The target is a rhodanese-related sulfurtransferase from Deinococcus, possibly one domain of the full protein: MTDPASSPAAWPFGPDVTIVDIRAQELRFREPLEKLLANPVVPMSLERIEKKNHGLSGRVVVVCEVGLRSNVAAMYLRADGLDAEHLPGGARALRRDSLT
The starting binder is a 94-residue minibinder: MKKIMKEILKILIEILKKVDDKNKEEFKEDVMFIKRQIKKSEKEGKKSDIETLNLIKAIIEEMIVEMEYFGYNRLARELKRLVSLIKRVLKENQ
Both the structures and the verdicts below come from computation, not from the bench: "stronger" and "weaker" describe what a model predicts, and nobody has measured binding.

The first variant carried two mutations to the starting design, arginine 36 to lysine on the binder's second helix and tyrosine 69 to arginine on its third. By the model it was far less likely to bind, so the starting design remained the parent. In the parent, Arg36 paired with the target's Glu50 and lay along Lys51, while Tyr69 rested against the target's Leu27. The model could not place the variant reliably, so its new contacts can't be read. Putting a charge where an aromatic ring met a leucine may have hurt, but the two mutations were not separated.

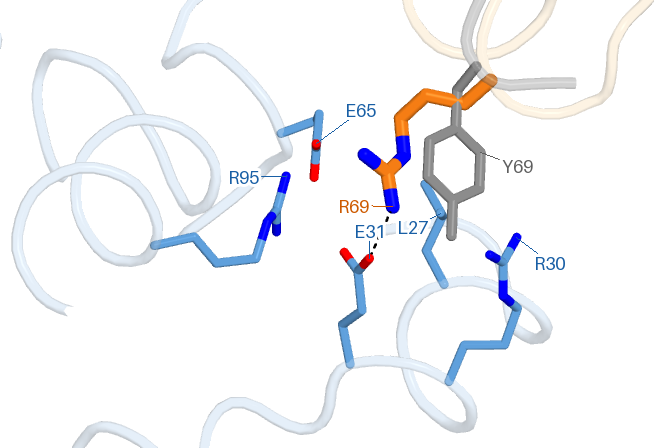
Close-up of tyrosine 69 to arginine, with the old side chain in gray, the new one in orange and the target's residues, including Leu27, Arg30 and Glu31, in blue. Dashes in these pictures mark polar contacts in a single prediction; the text follows the consensus of the predictions, so the two can differ.

Next came a single mutation, glutamate 61 to lysine, on the third helix. The modelled interaction got weaker, and the parent stayed as it was. Glu61 had lain against the target's Leu68, and Lys61 did the same. The listed contacts therefore don't explain the loss; they show only that reversing the charge here brought no new partner.

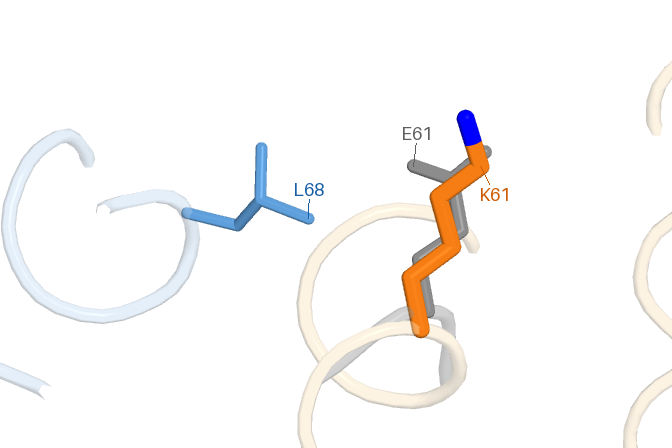
Close-up of glutamate 61 to lysine beside the target's Leu68.

The third variant paired glutamate 26 to glutamine, on the second helix, with glutamate 61 to phenylalanine. It was more likely to bind, by the model, and became the new parent. Gln26 kept the old contact with the target's Ala24. Phe61 held on to Leu68 and also reached Val66, and the binder's Glu66 now touched Leu27, though Gln37 lost its hydrogen bond to Tyr76. A nonpolar ring suits Val66 and Leu68 better than a carboxylate does, which may be part of the gain, but the pair was tested only together.

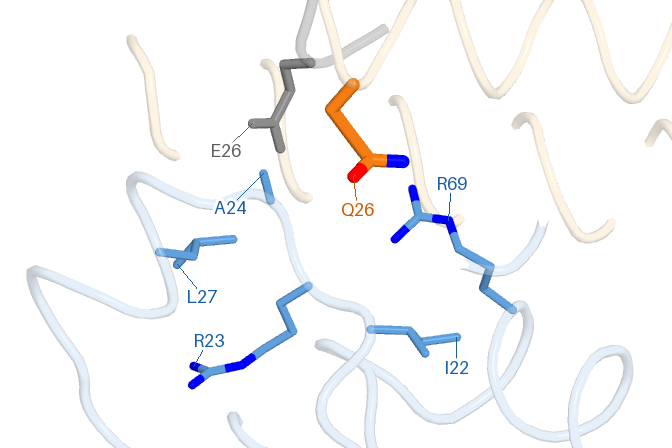
Close-up of glutamate 26 to glutamine, with the target's Ala24, Leu27 and Arg69 among the residues drawn.

Glutamate 62 to glycine, on the third helix, was tried alone. The predicted interaction became far weaker, and the parent was kept. Glu62 had nestled against the target's Cys64 and Arg69, and its side chain had hydrogen-bonded to the backbone of Glu65, Val66, Leu68 and Arg69. Gly62 kept only a light touch on Arg69. The binder's Glu66 picked up a hydrogen bond to the backbone of Ala24, which evidently did not make up the difference. The likeliest reason is simple: glycine has no side chain with which to make those bonds.

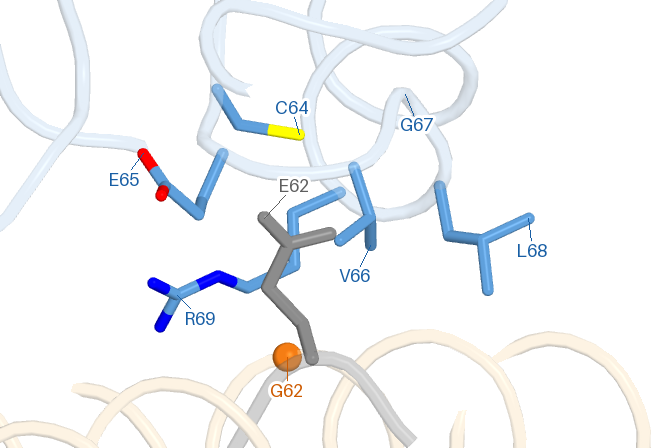
Close-up of glutamate 62 to glycine, with the target's Cys64 and the stretch from Glu65 to Arg69.

Alanine 58 to leucine, also on the third helix, gave a variant that was less likely to bind, by the model, so the parent did not change. Ala58 had only brushed the target's Leu68, whereas Leu58 made a fuller contact with it. On paper that is a gain in nonpolar contact, so the contacts don't account for the drop. The larger side chain may have been too bulky for the space, but that is a guess.

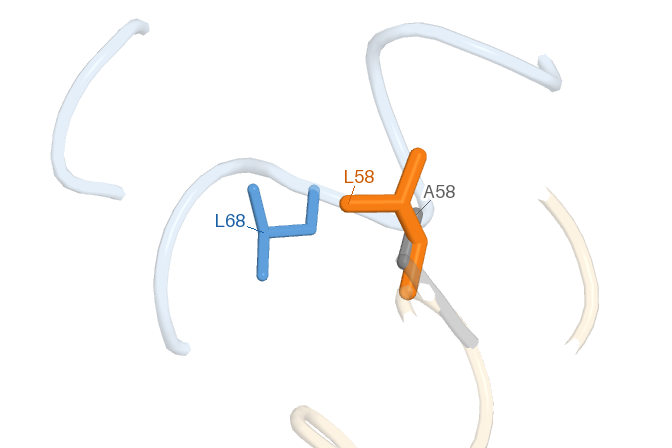
Close-up of alanine 58 to leucine beside the target's Leu68.

Four mutations were then made at once: aspartate 30 to glutamine, phenylalanine 33 to isoleucine, phenylalanine 61 to tyrosine and glutamate 62 to histidine. The modelled interaction got much weaker, and the parent stood. Before the change, Asp30 formed a salt bridge with the target's Arg69, Phe33 sat among Leu46, Glu50 and Tyr76, Phe61 covered Val66 and Leu68, and Glu62 made its set of backbone hydrogen bonds. No trustworthy placement emerged for the variant. It gave up two negative charges near Arg69, a plausible cause, though no single mutation can be blamed.

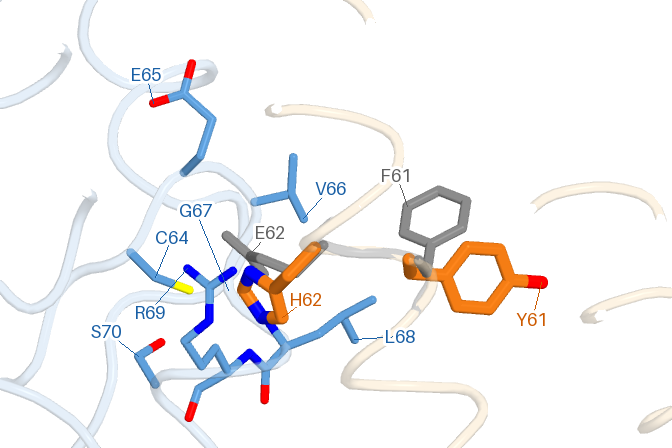
Close-up of glutamate 62 to histidine and phenylalanine 61 to tyrosine, the variant laid onto the earlier design's pose, with the target's Cys64 to Ser70.

Glutamate 62 to leucine was another single mutation. By the model, this variant was far less likely to bind, and the parent was retained. Leucine is close to glutamate in size but has neither charge nor hydrogen-bonding groups. The model no longer settled on a dependable pose. With glycine having failed here too, it seems that filling the space is not enough, and that the polar, charged end of Glu62 matters.

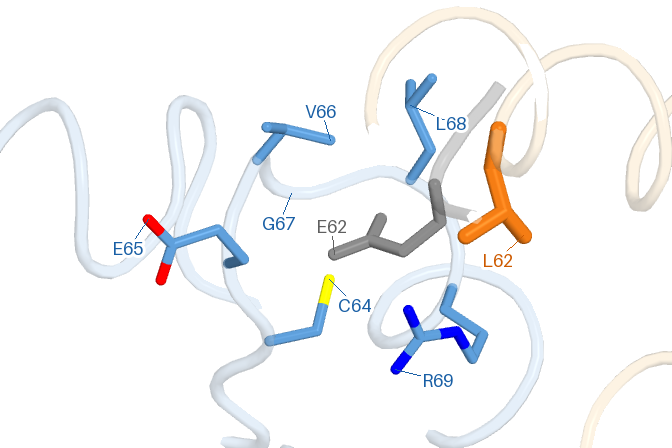
Close-up of glutamate 62 to leucine, with the target's Cys64 to Arg69.

Isoleucine 59 to leucine, on the third helix, left the predicted interaction about where it was, and the parent was not replaced. Ile59 had lain against the target's Arg69; Leu59 made only light contact with Arg69, Leu46 and Val72. The two side chains are equally nonpolar and alike in size, which probably explains why the swap mattered so little.

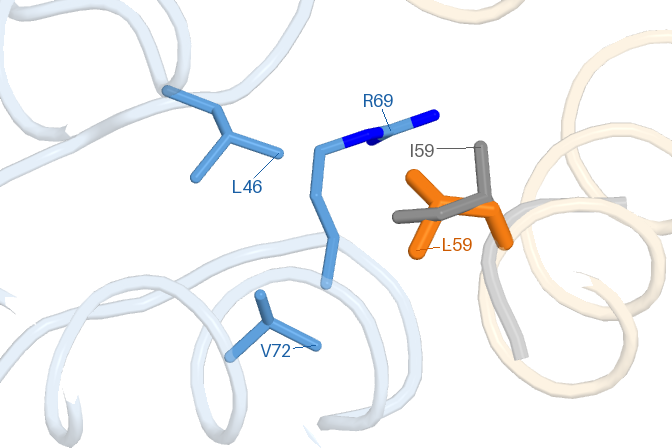
Close-up of isoleucine 59 to leucine, with the target's Leu46, Arg69 and Val72.

Two mutations followed together, glutamine 26 to histidine and glutamate 62 to arginine. The modelled interaction was far weaker, and the parent carried on. Gln26 had touched the target's Ala24, while Glu62 had its usual contacts around Cys64 and Arg69. The variant had no reliable pose. Arg62 would bring a positive charge towards the target's own Arg69, a likely source of repulsion, although the histidine was not tested apart from it.

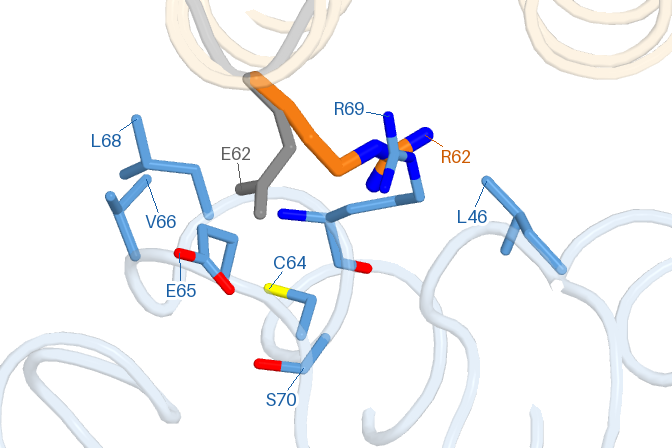
Close-up of glutamate 62 to arginine, the variant laid onto the earlier design's pose, with the target's Cys64, Glu65 and Arg69 among the residues drawn.

Another set of four combined glutamate 29 to isoleucine, aspartate 30 to glycine, leucine 55 to valine and phenylalanine 70 to tryptophan. This variant was much less likely to bind, by the model, and the parent was unchanged. Glu29 had sat near the target's Glu47, a like-charged and presumably unhelpful neighbor. Asp30 had bridged to Arg69, Leu55 had met Val72, and Phe70 had met Glu26. The new placement could not be trusted. Losing the Asp30 salt bridge is a reasonable suspect, but the set does not isolate it.

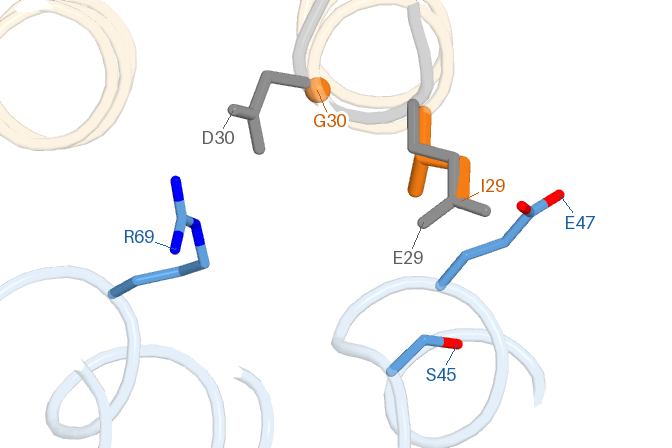
Close-up of glutamate 29 to isoleucine and aspartate 30 to glycine, the variant laid onto the earlier design's pose, with the target's Ser45, Glu47 and Arg69.

Isoleucine 59 came up again, this time mutated to threonine. The predicted interaction became far weaker, and the parent remained. The contact with the target's Arg69 could no longer be confirmed, because the model found no secure pose. Threonine is smaller than isoleucine and carries a hydroxyl. Since leucine had been tolerated here, the position seems to need a sizeable, fully nonpolar side chain.

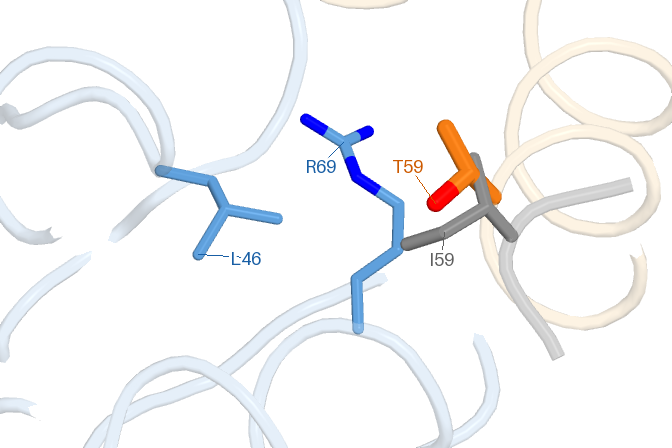
Close-up of isoleucine 59 to threonine, with the target's Leu46 and Arg69.

Phenylalanine 33 to serine, on the second helix, was tested by itself. By the model the variant was far less likely to bind, and the parent stayed in place. Phe33 had filled a site lined by the target's Leu46, Glu50 and Tyr76. The variant's pose was not dependable. Serine is small and polar, so it probably could not replace the nonpolar surface of the aromatic ring.

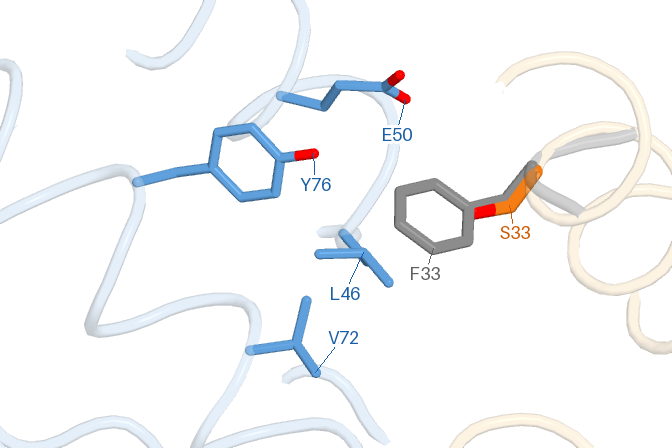
Close-up of phenylalanine 33 to serine, the variant laid onto the earlier design's pose, with the target's Leu46, Glu50, Val72 and Tyr76.

The next variant combined phenylalanine 33 to histidine, arginine 36 to glutamate, glutamine 37 to methionine and phenylalanine 61 to leucine. The modelled interaction weakened greatly, and the parent was kept. Arg36 had paired with the target's Glu50, and Gln37 had hydrogen-bonded to the same residue. Again no pose was convincing. Glu36 would set a negative charge near Glu50 where there had been a positive one, which may have contributed, but all four mutations arrived together.

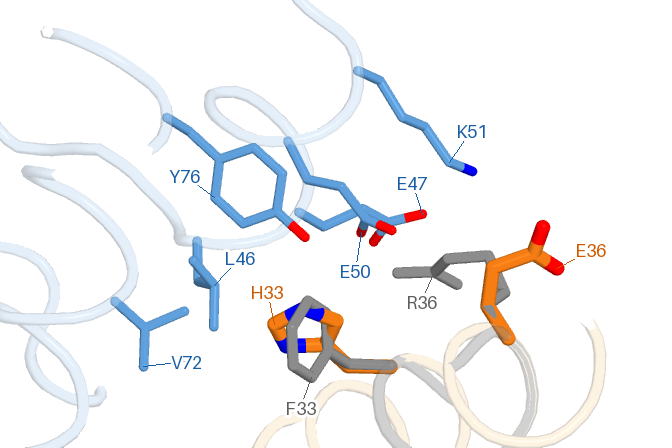
Close-up of phenylalanine 33 to histidine and arginine 36 to glutamate, the variant laid onto the earlier design's pose, with the target's Glu50, Lys51 and Tyr76 among the residues drawn.

Valine 65 to alanine, on the third helix, was a small trim. The variant was more likely to bind, by the model, and it became the new parent. Ala65 still touched the target's Val66, as Val65 had. Nearby, Glu62 gained contact with the target's Glu65, while Phe61 let go of Val66. One possible reason is that the smaller side chain allowed a more comfortable fit, though the contacts alone do not prove it.

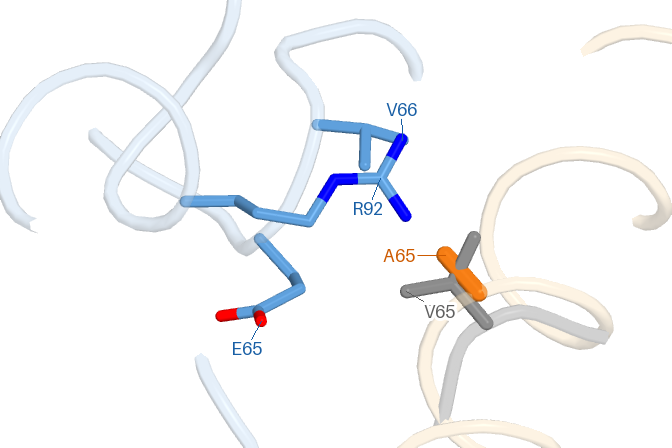
Close-up of valine 65 to alanine, with the target's Glu65, Val66 and Arg92.

Four mutations were then added to that parent: glutamate 14 to lysine on the first helix, glutamate 25 to lysine and lysine 39 to glutamate on the second, and phenylalanine 61 to methionine on the third. The predicted interaction got stronger, and this variant took over as the parent. Positions 14, 25 and 39 had no steady contact with the target before or after. Met61 kept the contact with Leu68, while Glu62 no longer lay against Val66. Methionine is nonpolar, like phenylalanine, which fits its being accepted, but the contacts do not show where the gain came from.

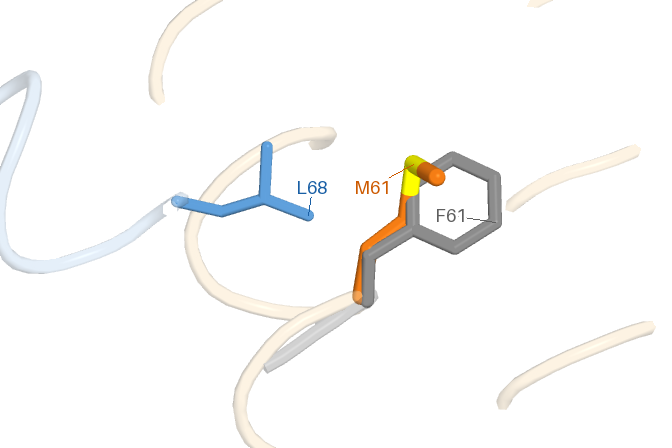
Close-up of phenylalanine 61 to methionine beside the target's Leu68.

Glutamate 62 to glutamine and phenylalanine 70 to leucine were tried as a pair. The modelled interaction became much weaker, and the parent held. Gln62 still lay against the target's Cys64, Glu65 and Arg69, but its hydrogen bonds to the target's backbone shrank from four residues to Val66 alone. Leu70 lost Phe70's contact with Glu26 and only grazed Arg30, and Phe33 lost touch with Val72. Glutamine lacks glutamate's negative charge, which may matter next to Arg69, but this pair alone could not say which mutation did the damage.

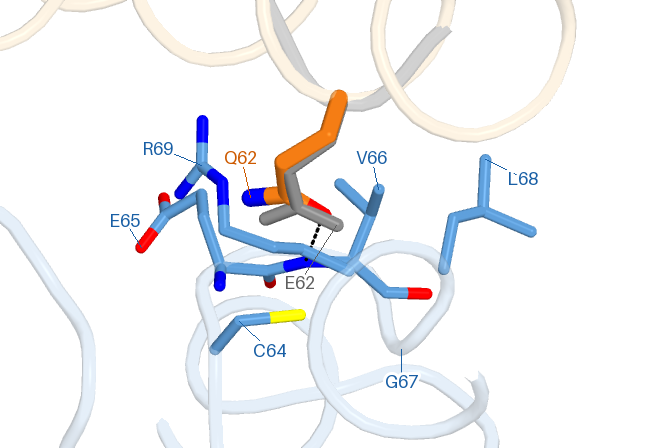
Close-up of glutamate 62 to glutamine, with the target's Cys64 to Arg69.

Phenylalanine 70 to leucine was then made on its own. The prediction was essentially unchanged, and the parent was not replaced. Leu70 kept the contact with the target's Glu26 and added Leu27; elsewhere, the binder's Glu68 gained a salt bridge with Arg92, and Arg36 lost its contact along Lys51. Both side chains are nonpolar, which may be why either would do. The result also shifts suspicion for the previous variant's large loss onto Gln62, or onto the combination.

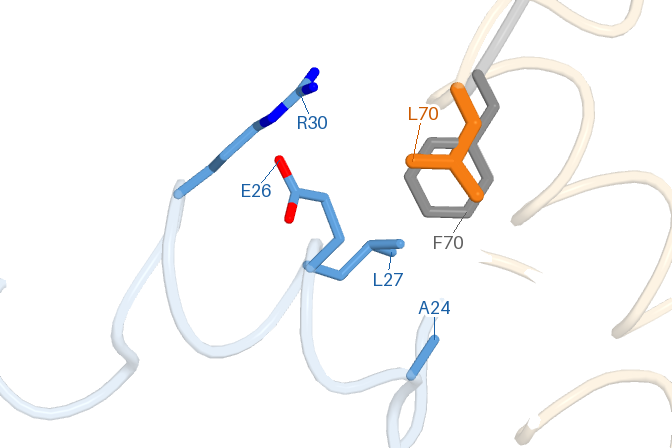
Close-up of phenylalanine 70 to leucine, with the target's Ala24, Glu26, Leu27 and Arg30.

The last variant joined glutamate 62 to arginine with alanine 65 to leucine. It was far less likely to bind, by the model, and the parent stayed. Glu62 had its backbone hydrogen bonds and Ala65 its contact with the target's Val66, but the variant had no reliable pose in which to look for either. Arg62 would again face Arg69 with a like charge, a probable handicap, while the effect of the larger Leu65 remains unseparated.

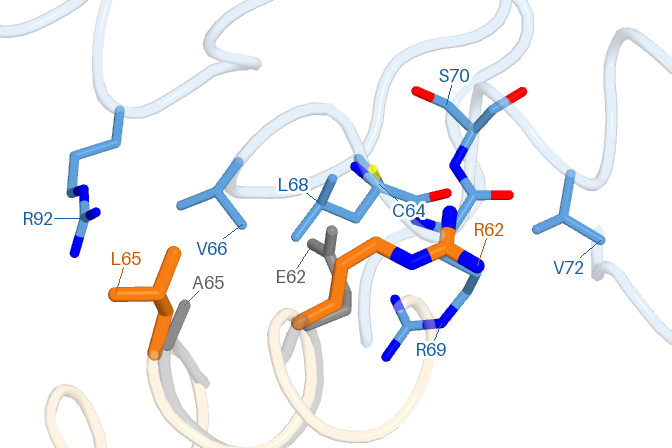
Close-up of glutamate 62 to arginine and alanine 65 to leucine, the variant laid onto the earlier design's pose, with the target's Cys64, Val66 and Arg69 among the residues drawn.

The best design was therefore the parent carrying Lys14, Gln26, Lys25, Glu39, Met61 and Ala65, with a predicted interaction far stronger than the starting design's: MKKIMKEILKILIKILKKVDDKNKKQFKEDVMFIKRQIEKSEKEGKKSDIETLNLIKAIIMEMIAEMEYFGYNRLARELKRLVSLIKRVLKENQ

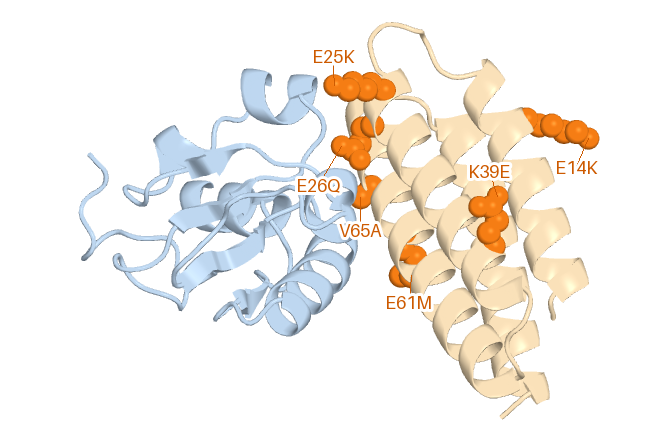
The whole final complex, with the target in pale blue, the binder in pale orange and the side chains that differ from the start as orange spheres.

What the predictions favor at this site is a nonpolar core framed by well-placed charges. The clearest requirement is a glutamate at position 62, touching the target's Cys64 and Arg69 and hydrogen-bonding to the backbone from Glu65 to Arg69. Glycine and leucine each failed there alone, and every variant with histidine, arginine or glutamine there also fared far worse, though in company with other mutations. Position 33 calls for a large aromatic side chain among Leu46, Glu50, Val72 and Tyr76: serine alone was very costly, while isoleucine and histidine were seen only in failed groups.

Position 59 wants a sizeable nonpolar residue, with isoleucine and leucine equivalent and threonine poor. Position 70 accepts phenylalanine or leucine. At position 61, beside Leu68, lysine was worse than glutamate, and the two improved variants that changed this residue brought in phenylalanine and then methionine, so a nonpolar side chain looks suitable, though neither was tested alone. Small residues seem best at 58 and 65: leucine hurt at 58, and alanine beat valine at 65.

The charged pairs, Asp30 and Glu66 with the target's Arg69, and Arg36 and Lys40 with its Glu50, look worth keeping. That advice rests on the modelled contacts more than on clean tests, since 30 and 36 changed only in groups and 40 and 66 never did. The same caution applies to Tyr69, which meets Leu27, Arg30 and Glu31 in the final model. The things to avoid are a positive charge facing Arg69, the loss of Glu62's hydrogen-bonding side chain, and small or polar replacements at 33 and 59.